A minibinder against methylglyoxal synthase

The surface our binder covers is a mostly helical patch on methylglyoxal synthase from Pseudoalteromonas translucida. Glycine, alanine and leucine give it a nonpolar center, with charged side chains and loops around it. We start from a minibinder of 86 residues. Every structure and outcome here is an in silico prediction, and nothing is measured.

Here is the target: MDQKIQSLPAKKNIALVAHDGKKAALKLWCIKHLNALSEHTLYATGTTGHLINKTTGLDVIQLLSGPMGGDQQLGAKIAEHEIHMLVFFWDPLASQPHDPDVKALLRLAAVWNIPVACNEVSADMLLSSPLMNVELERTLPDYEKYLATRQIDI

And here is the starting binder: GDDDDDDDDRYNLFNGPELFAFVVIAEFFYDKFGGKAGEASEDELREALNEKLEYIENPEYRKMYKALYRKYKDKIVKLAEDFKNF

A model of the two together, with the target as the first chain:
Amino acid sequence: MDQKIQSLPAKKNIALVAHDGKKAALKLWCIKHLNALSEHTLYATGTTGHLINKTTGLDVIQLLSGPMGGDQQLGAKIAEHEIHMLVFFWDPLASQPHDPDVKALLRLAAVWNIPVACNEVSADMLLSSPLMNVELERTLPDYEKYLATRQIDI
Amino acid sequence: GDDDDDDDDRYNLFNGPELFAFVVIAEFFYDKFGGKAGEASEDELREALNEKLEYIENPEYRKMYKALYRKYKDKIVKLAEDFKNF
Repeated sequence: MDQKIQSLPAKKNIALVAHDGKKAALKLWCIKHLNALSEHTLYATGTTGHLINKTTGLDVIQLLSGPMGGDQQLGAKIAEHEIHMLVFFWDPLASQPHDPDVKALLRLAAVWNIPVACNEVSADMLLSSPLMNVELERTLPDYEKYLATRQIDI
Repeated sequence: GDDDDDDDDRYNLFNGPELFAFVVIAEFFYDKFGGKAGEASEDELREALNEKLEYIENPEYRKMYKALYRKYKDKIVKLAEDFKNF
């Protein structure tokens, strides 16, 4: 598959997602990093955004809940280059019914080459990086070209 | 210009929601069938899709998933098989 180069902006659109058993950990993480997160634009699925706003005062753009399509909104925004970083505190020990959605989201984030953290330590390291607040180049697949060539050839 | 070589009036690109849904179905088929989604019967693929759709309560997204499967089943299955190489 052909690749292209694109930049992630210095001010990032960060998606904040947590399974129910990890929402408290995500909230505490946002409190710990309040100043760093205030430099960026925040998105969250379901009621997580309201929880974070009430607790920290951070502005959070609220996406739909998971069952109503929040994961679809998030994935679409990654594919459209509108989400630049994913913090997803998922619980691999609790539930299996949603594993394909988690895997698809993580695969999309990896393929679109955005920074991803699935636990507190990784998220701490990302926010503390000197690269966090600078423009970064990324290589990503050219899906538009791939799909176009497959539709036309006989 | 020259940069428009692959741009014609029959050139249909997925929008972001459709591209993500396309990947989600492929990932679910890979999870269900491994690298052997191309060996699954039509009935097995439809049952797997219906299982995924039971989780999705939003009727507009359910409709989109069904439409994508109908139109792009073969490409989705191909992508699911290719996931073993990522």

The binder's first helix lays F20, V23 and V24 across that center, while its E27 and D31 pair with the target's R107 and K103. Farther along the binder, a loop carrying E57 and N58 meets the target's P67 and M68. We compare each mutant with the best design so far, which we call the incumbent.

1. With F20H and F83L in place, the binder is predicted to underperform the incumbent. Beforehand, F20 nestles among the target's D71, Q72, G75, A104, L105 and L108, and F83, in the third helix, leans on the target's R107. The mutant has no reliable placement, so we cannot read its contacts or divide the blame.

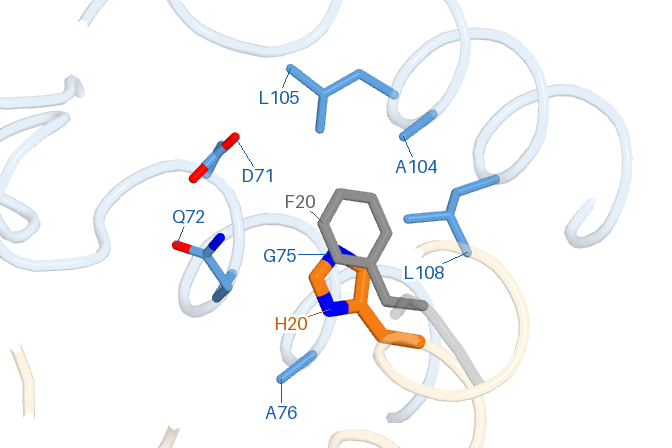
F20H beside target residues including Q72, G75, A104 and L108, with the old side chain gray, the new one orange and the target's residues blue. In every panel, a dashed line is a polar contact in that particular model; only those that persist from model to model count as bonds in the text.

2. With N12Y, the binder's modelled hold on the target is essentially unchanged. Neither asparagine nor tyrosine makes a lasting contact from this loop position, so the added ring presumably has nothing to work with. The incumbent stays.

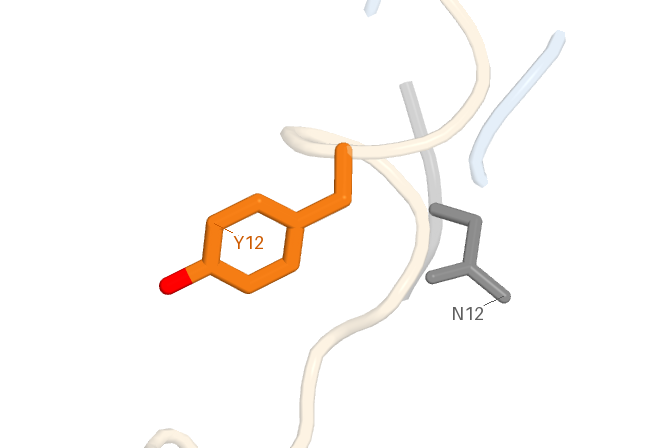
N12Y, with the old binder laid onto the new pose and no target residue near enough to draw.

3. A quick look at G16I: it seems neutral for predicted binding. At this first-helix position, glycine's backbone hydrogen bond to the target's E80 gives way to isoleucine resting against the target's A79 and E80, and the binder shifts. Gains and losses may cancel, and we keep glycine.

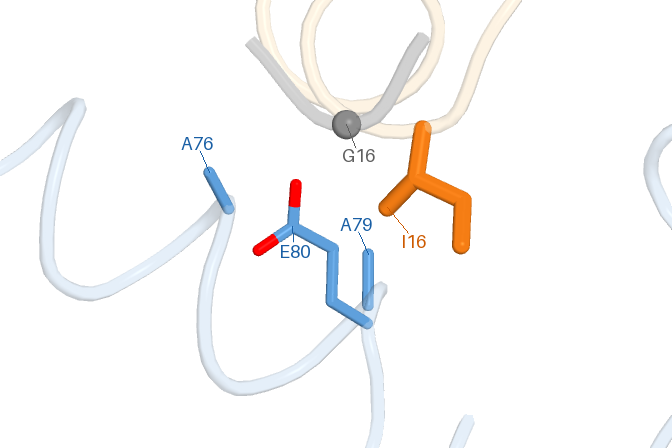
G16I with the target's A76, A79 and E80.

4. After E57Q, the binder is predicted to hold on slightly more tightly than the incumbent does. Both loop residues lie against the target's P67 and share a backbone-to-backbone hydrogen bond with it. The change removes a negative charge, but the local contacts do not explain the small gain. We carry E57Q forward.

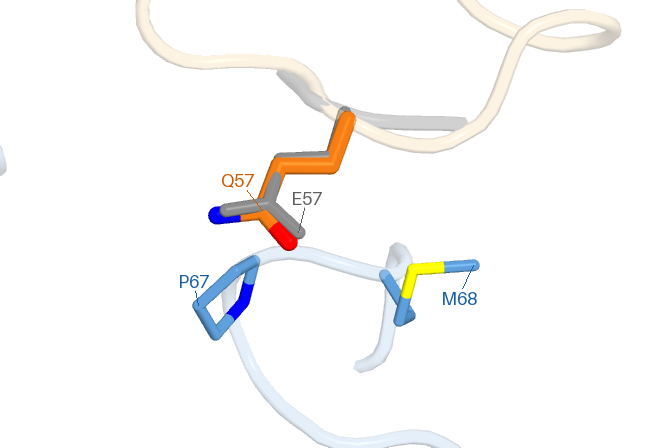
E57Q with the target's P67 and M68.

5. With F14K and K75Q in place, the binder outperforms the incumbent in the prediction. Loop residue F14 has no steady partner in the incumbent, whereas K14 lies against the target's E144. In the third helix, K75 grazes the target's L147, A148 and R150, while Q75 makes no lasting contact. Adding a positive charge near a glutamate and removing one near an arginine could each help, but neither is tested alone. Both changes join the incumbent.

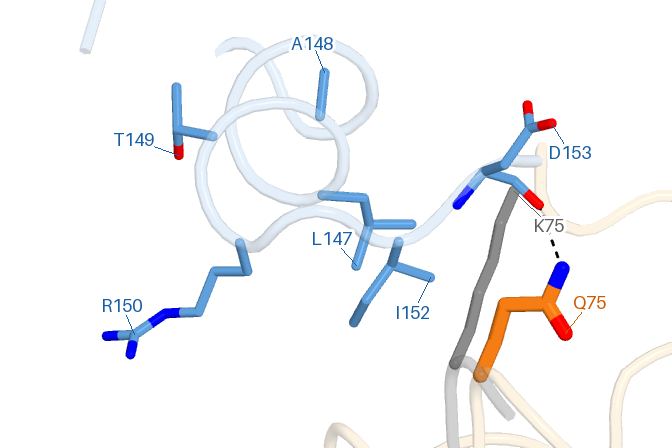
K75Q with target residues including L147, A148 and R150.

6. With P17I, the computed hold loosens. Proline, early in the first helix, rests on the target's A76, and isoleucine reaches the target's Q72 as well. However, L19, V24 and E27 along the same binder helix each lose a contact. Proline's rigidity may help seat this helix, and it stays.

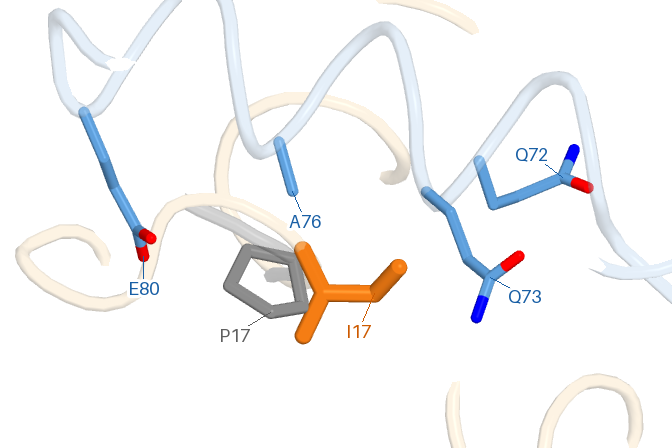
P17I with the target's Q72, Q73, A76 and E80.

7. Now Y72W, which seems to hurt predicted binding. The third-helix tyrosine has no steady contact, while the larger tryptophan reaches the target's I152 and D153. Elsewhere, contacts with the target's E144 and D101 disappear and others form. These exchanges do not clearly explain the loss, and we keep tyrosine.

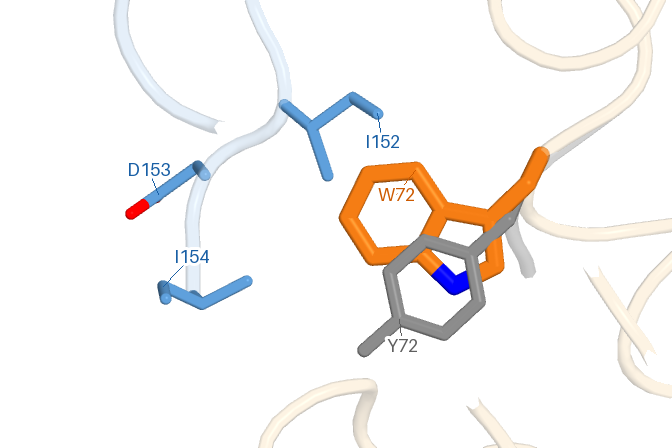
Y72W with the target's I152, D153 and I154.

8. After D31W, the binder is expected to hold on about as tightly as the incumbent does. The first helix gives up a salt bridge to the target's K103 and lays tryptophan against the target's P97 and P100. Aromatic rings sit well on prolines, which may repay the lost charge pair. The incumbent stands.

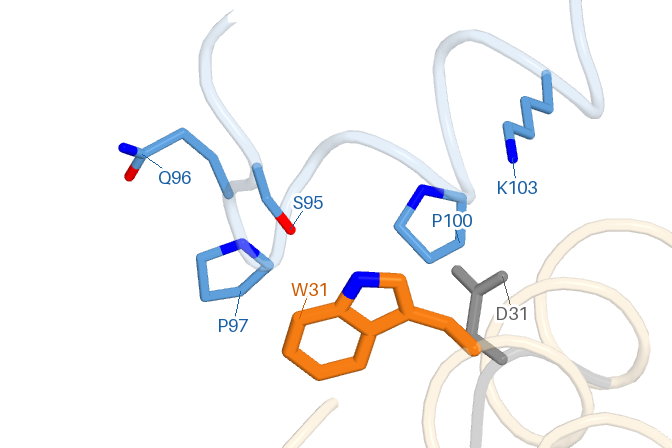
D31W with target residues including P97, P100 and K103.

9. With G16H and L19W in place, the binder is predicted to fall far below the incumbent. In the first helix, G16 skims the target's A76, A79 and E80, and L19 fits against the target's W112 and Y143. The mutant cannot be placed with confidence. Crowding is plausible, but either larger side chain could be responsible, and we keep neither.

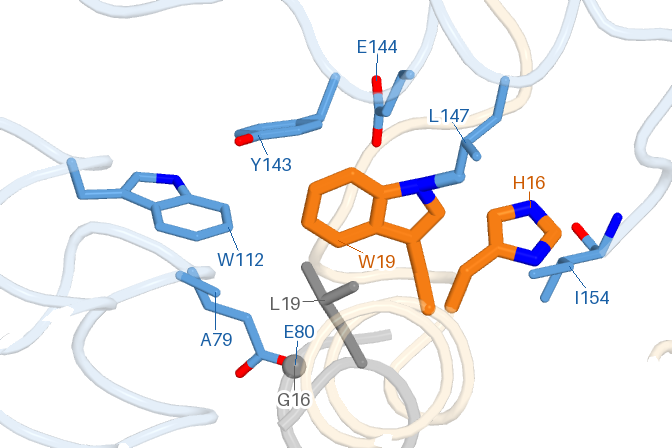
L19W and G16H with target residues including A79, E80, W112 and Y143.

10. With Y55V and F83W, the modelled hold is about the same. In the second helix, tyrosine and valine alike only brush the target's P67. At binder position 83, tryptophan lies on the target's R107 just as phenylalanine does. Both roles appear preserved, and the incumbent remains.

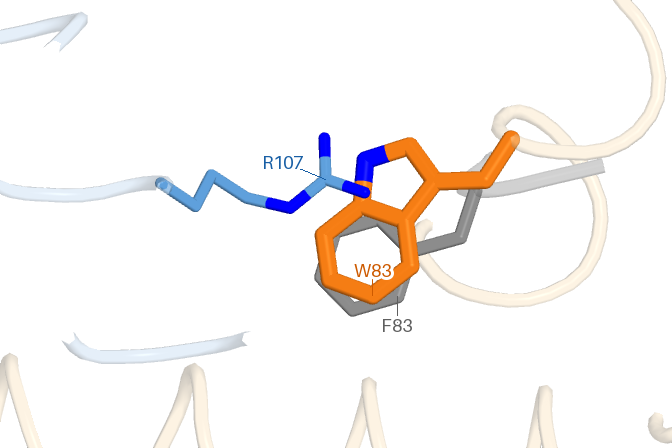
F83W with the target's R107.

11. Next come I56V and F86Y, which together probably hurt predicted binding. Both sit in binder loops. Position 56 grazes the target's P67 either way, while position 86 goes from brushing the target's R107 to touching and hydrogen bonding with its R150. Losses elsewhere, including the binder's V23 against the target's L108, may outweigh that bond. Neither change is kept.

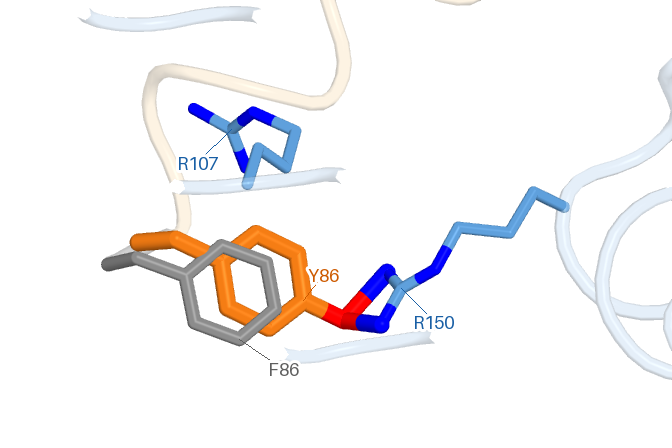
F86Y with the target's R107 and R150.

12. After E27F, the binder is predicted to hold on more loosely than the incumbent does. The first-helix glutamate lies along the target's P100, K103 and A104 and forms a salt bridge with its R107. Phenylalanine touches only that arginine and cannot pair with its charge. The binder shifts, and its F20 loses the target's D71 and A104, suggesting that E27 helps align the helix. We keep glutamate.

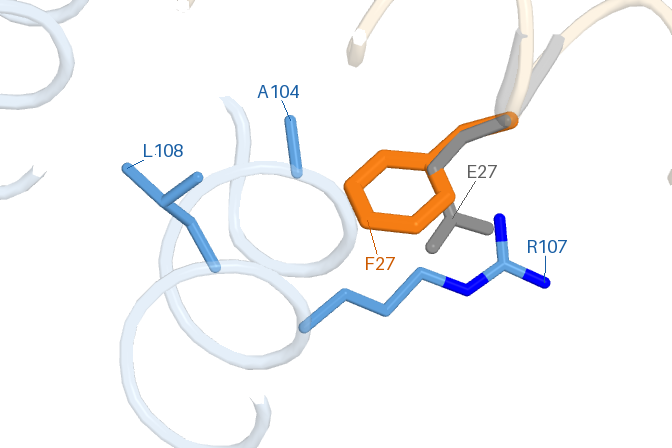
E27F with the target's A104, R107 and L108, the old binder laid onto the new pose.

13. With F20H alone in place, the binder underperforms the incumbent by a wide computed margin. Phenylalanine fills the space around the target's G75, A104, L105 and L108, and with histidine no dependable pose emerges. This time we can assign the loss to one position: a smaller, more polar ring likely suits this nonpolar pocket poorly. F20 stays.

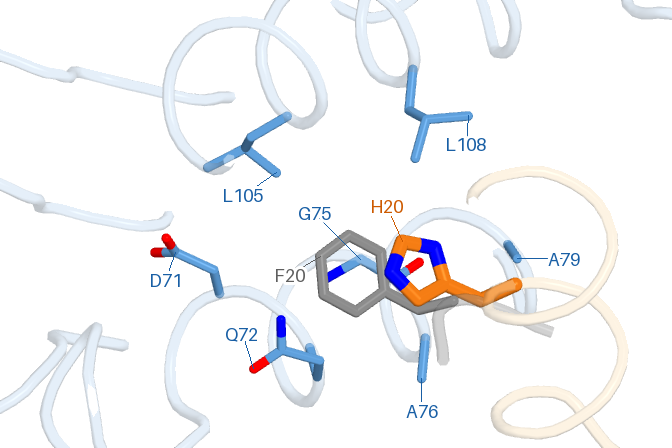
F20H with target residues including D71, G75, L105 and L108.

14. With F20H and Q57E, the predicted hold loosens sharply. The binder loses its central phenylalanine and regains its original glutamate beside the target's P67, and again there is no trustworthy pose. Since F20H alone produces a large drop, we learn little about Q57E. The incumbent stands.

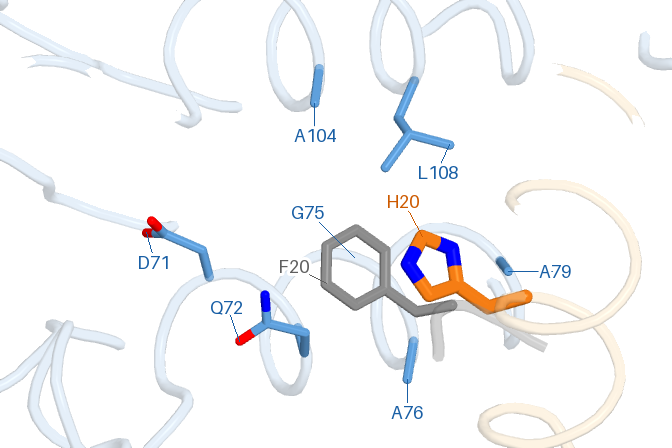
F20H with target residues including Q72, G75, A104 and L108.

15. A quick look at G16P with Q57E: the pair seems to hurt modelled binding. Proline presses on the target's A76, A79 and E80, which glycine only skims, while E57 keeps the backbone bond to the target's P67. Undoing the slight gain from Q57 may contribute, as may proline's constrained backbone. We cannot separate the two, and we keep neither.

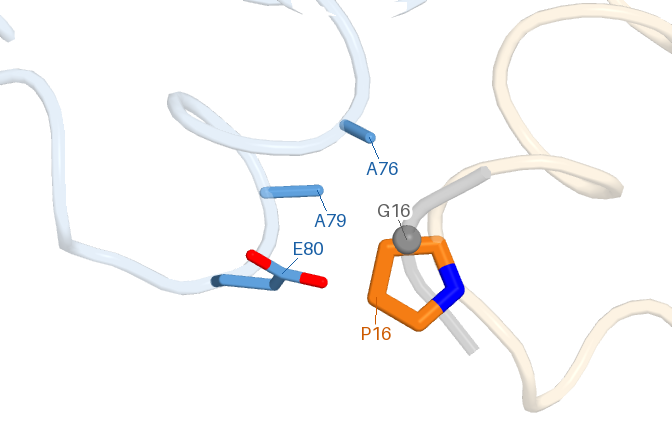
G16P with the target's A76, A79 and E80.

16. After Q75R, the binder is expected to hold on about as tightly as the incumbent does. Where glutamine has no steady partner, arginine hydrogen bonds to the target's Q151 and the backbone of its L147. But the binder's K78 now sits near the target's R150, and repulsion between them may offset the new bonds. Q75 stays.

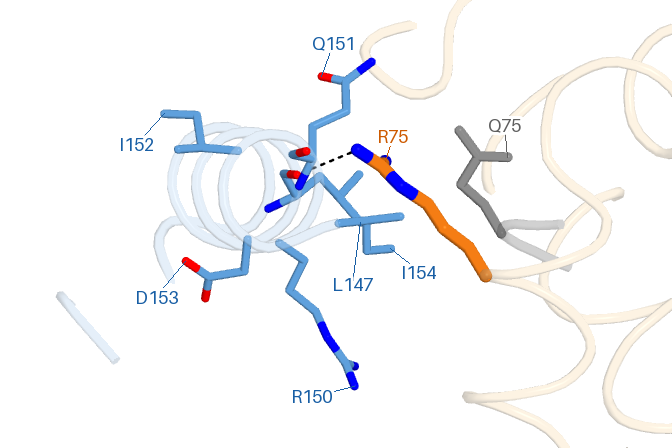
Q75R with target residues including L147, R150 and Q151.

17. With N58D in place, the binder is predicted to do far worse than the incumbent. The loop asparagine rests on the target's M68 and hydrogen bonds to its backbone, whereas aspartate scarcely reaches the target's P67 and M68. The binder shifts, and its F20 loses the target's D71 and A104. Aspartate has a similar shape but adds a charge and lacks the amide hydrogen bond donor, which likely undoes this anchor. We keep asparagine.

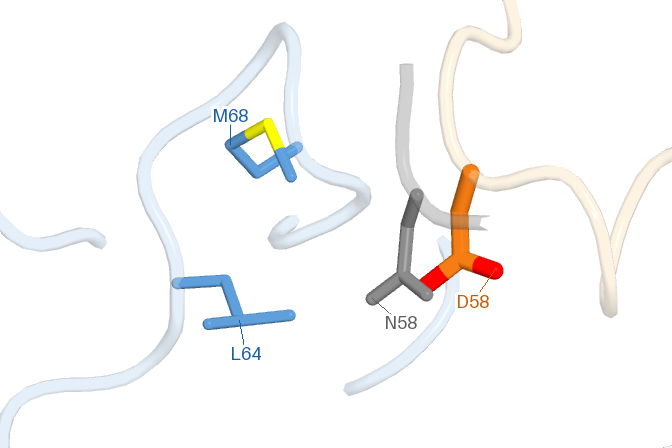
N58D with the target's L64 and M68.

18. With F28I, the computed hold tightens. Both side chains sit on the target's P100 from the first helix. Elsewhere, the binder's K14 trades the target's E144 for I154, its F22 gains the target's I152, and its V24 loses the target's D101. The smaller, branched residue may let the helix settle better, though the local contact does not show why. We carry F28I forward.

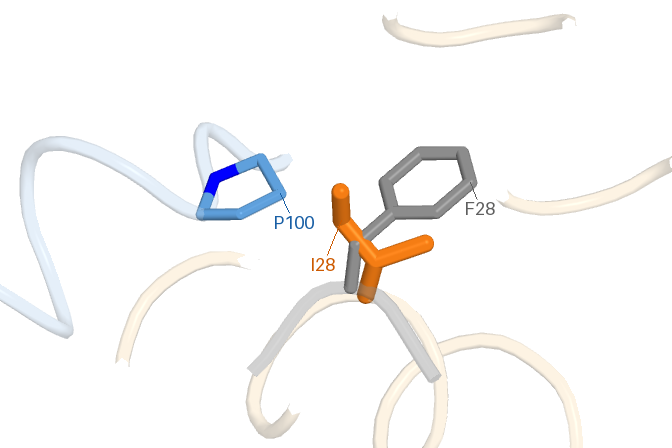
F28I with the target's P100.

The best design overall therefore carries F14K, F28I, E57Q and K75Q. It is predicted to bind far better than the starting design, with moderate confidence in the modelled interface.

Here is its sequence: GDDDDDDDDRYNLKNGPELFAFVVIAEIFYDKFGGKAGEASEDELREALNEKLEYIQNPEYRKMYKALYRKYKDQIVKLAEDFKNF

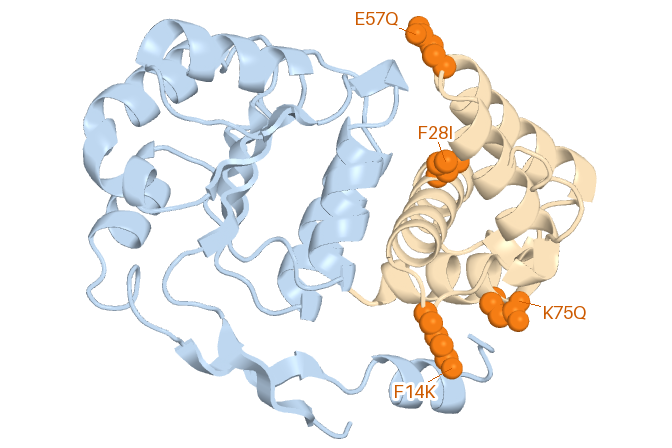
The whole final complex, with the target pale blue, the binder pale orange and the side chains that differ from the start as orange spheres.

So what does this target want from a binder? The predictions favor a helix that puts a nonpolar aromatic ring, F20, into the pocket around the target's G75, A104, L105 and L108. They favor polar anchors too: the binder's acidic E27 against the target's R107, and its neutral amide N58 against the backbone of the target's M68. In supporting positions on the binder, they prefer proline to isoleucine at 17, isoleucine to phenylalanine at 28 and, slightly, glutamine to glutamate at 57. K14 and Q75 are favored as a pair, while binder positions 12, 31, 55 and 83 tolerate the changes in the neutral mutants.

The predictions argue against histidine at binder position 20, aspartate at 58, an aromatic ring in place of the charge at 27, tryptophan at 72, and enlarging 16 and 19 together. Extra contacts at the edge do not reliably improve predicted binding, so the favored designs keep the central ring and its polar anchors seated while the surrounding residues are adjusted.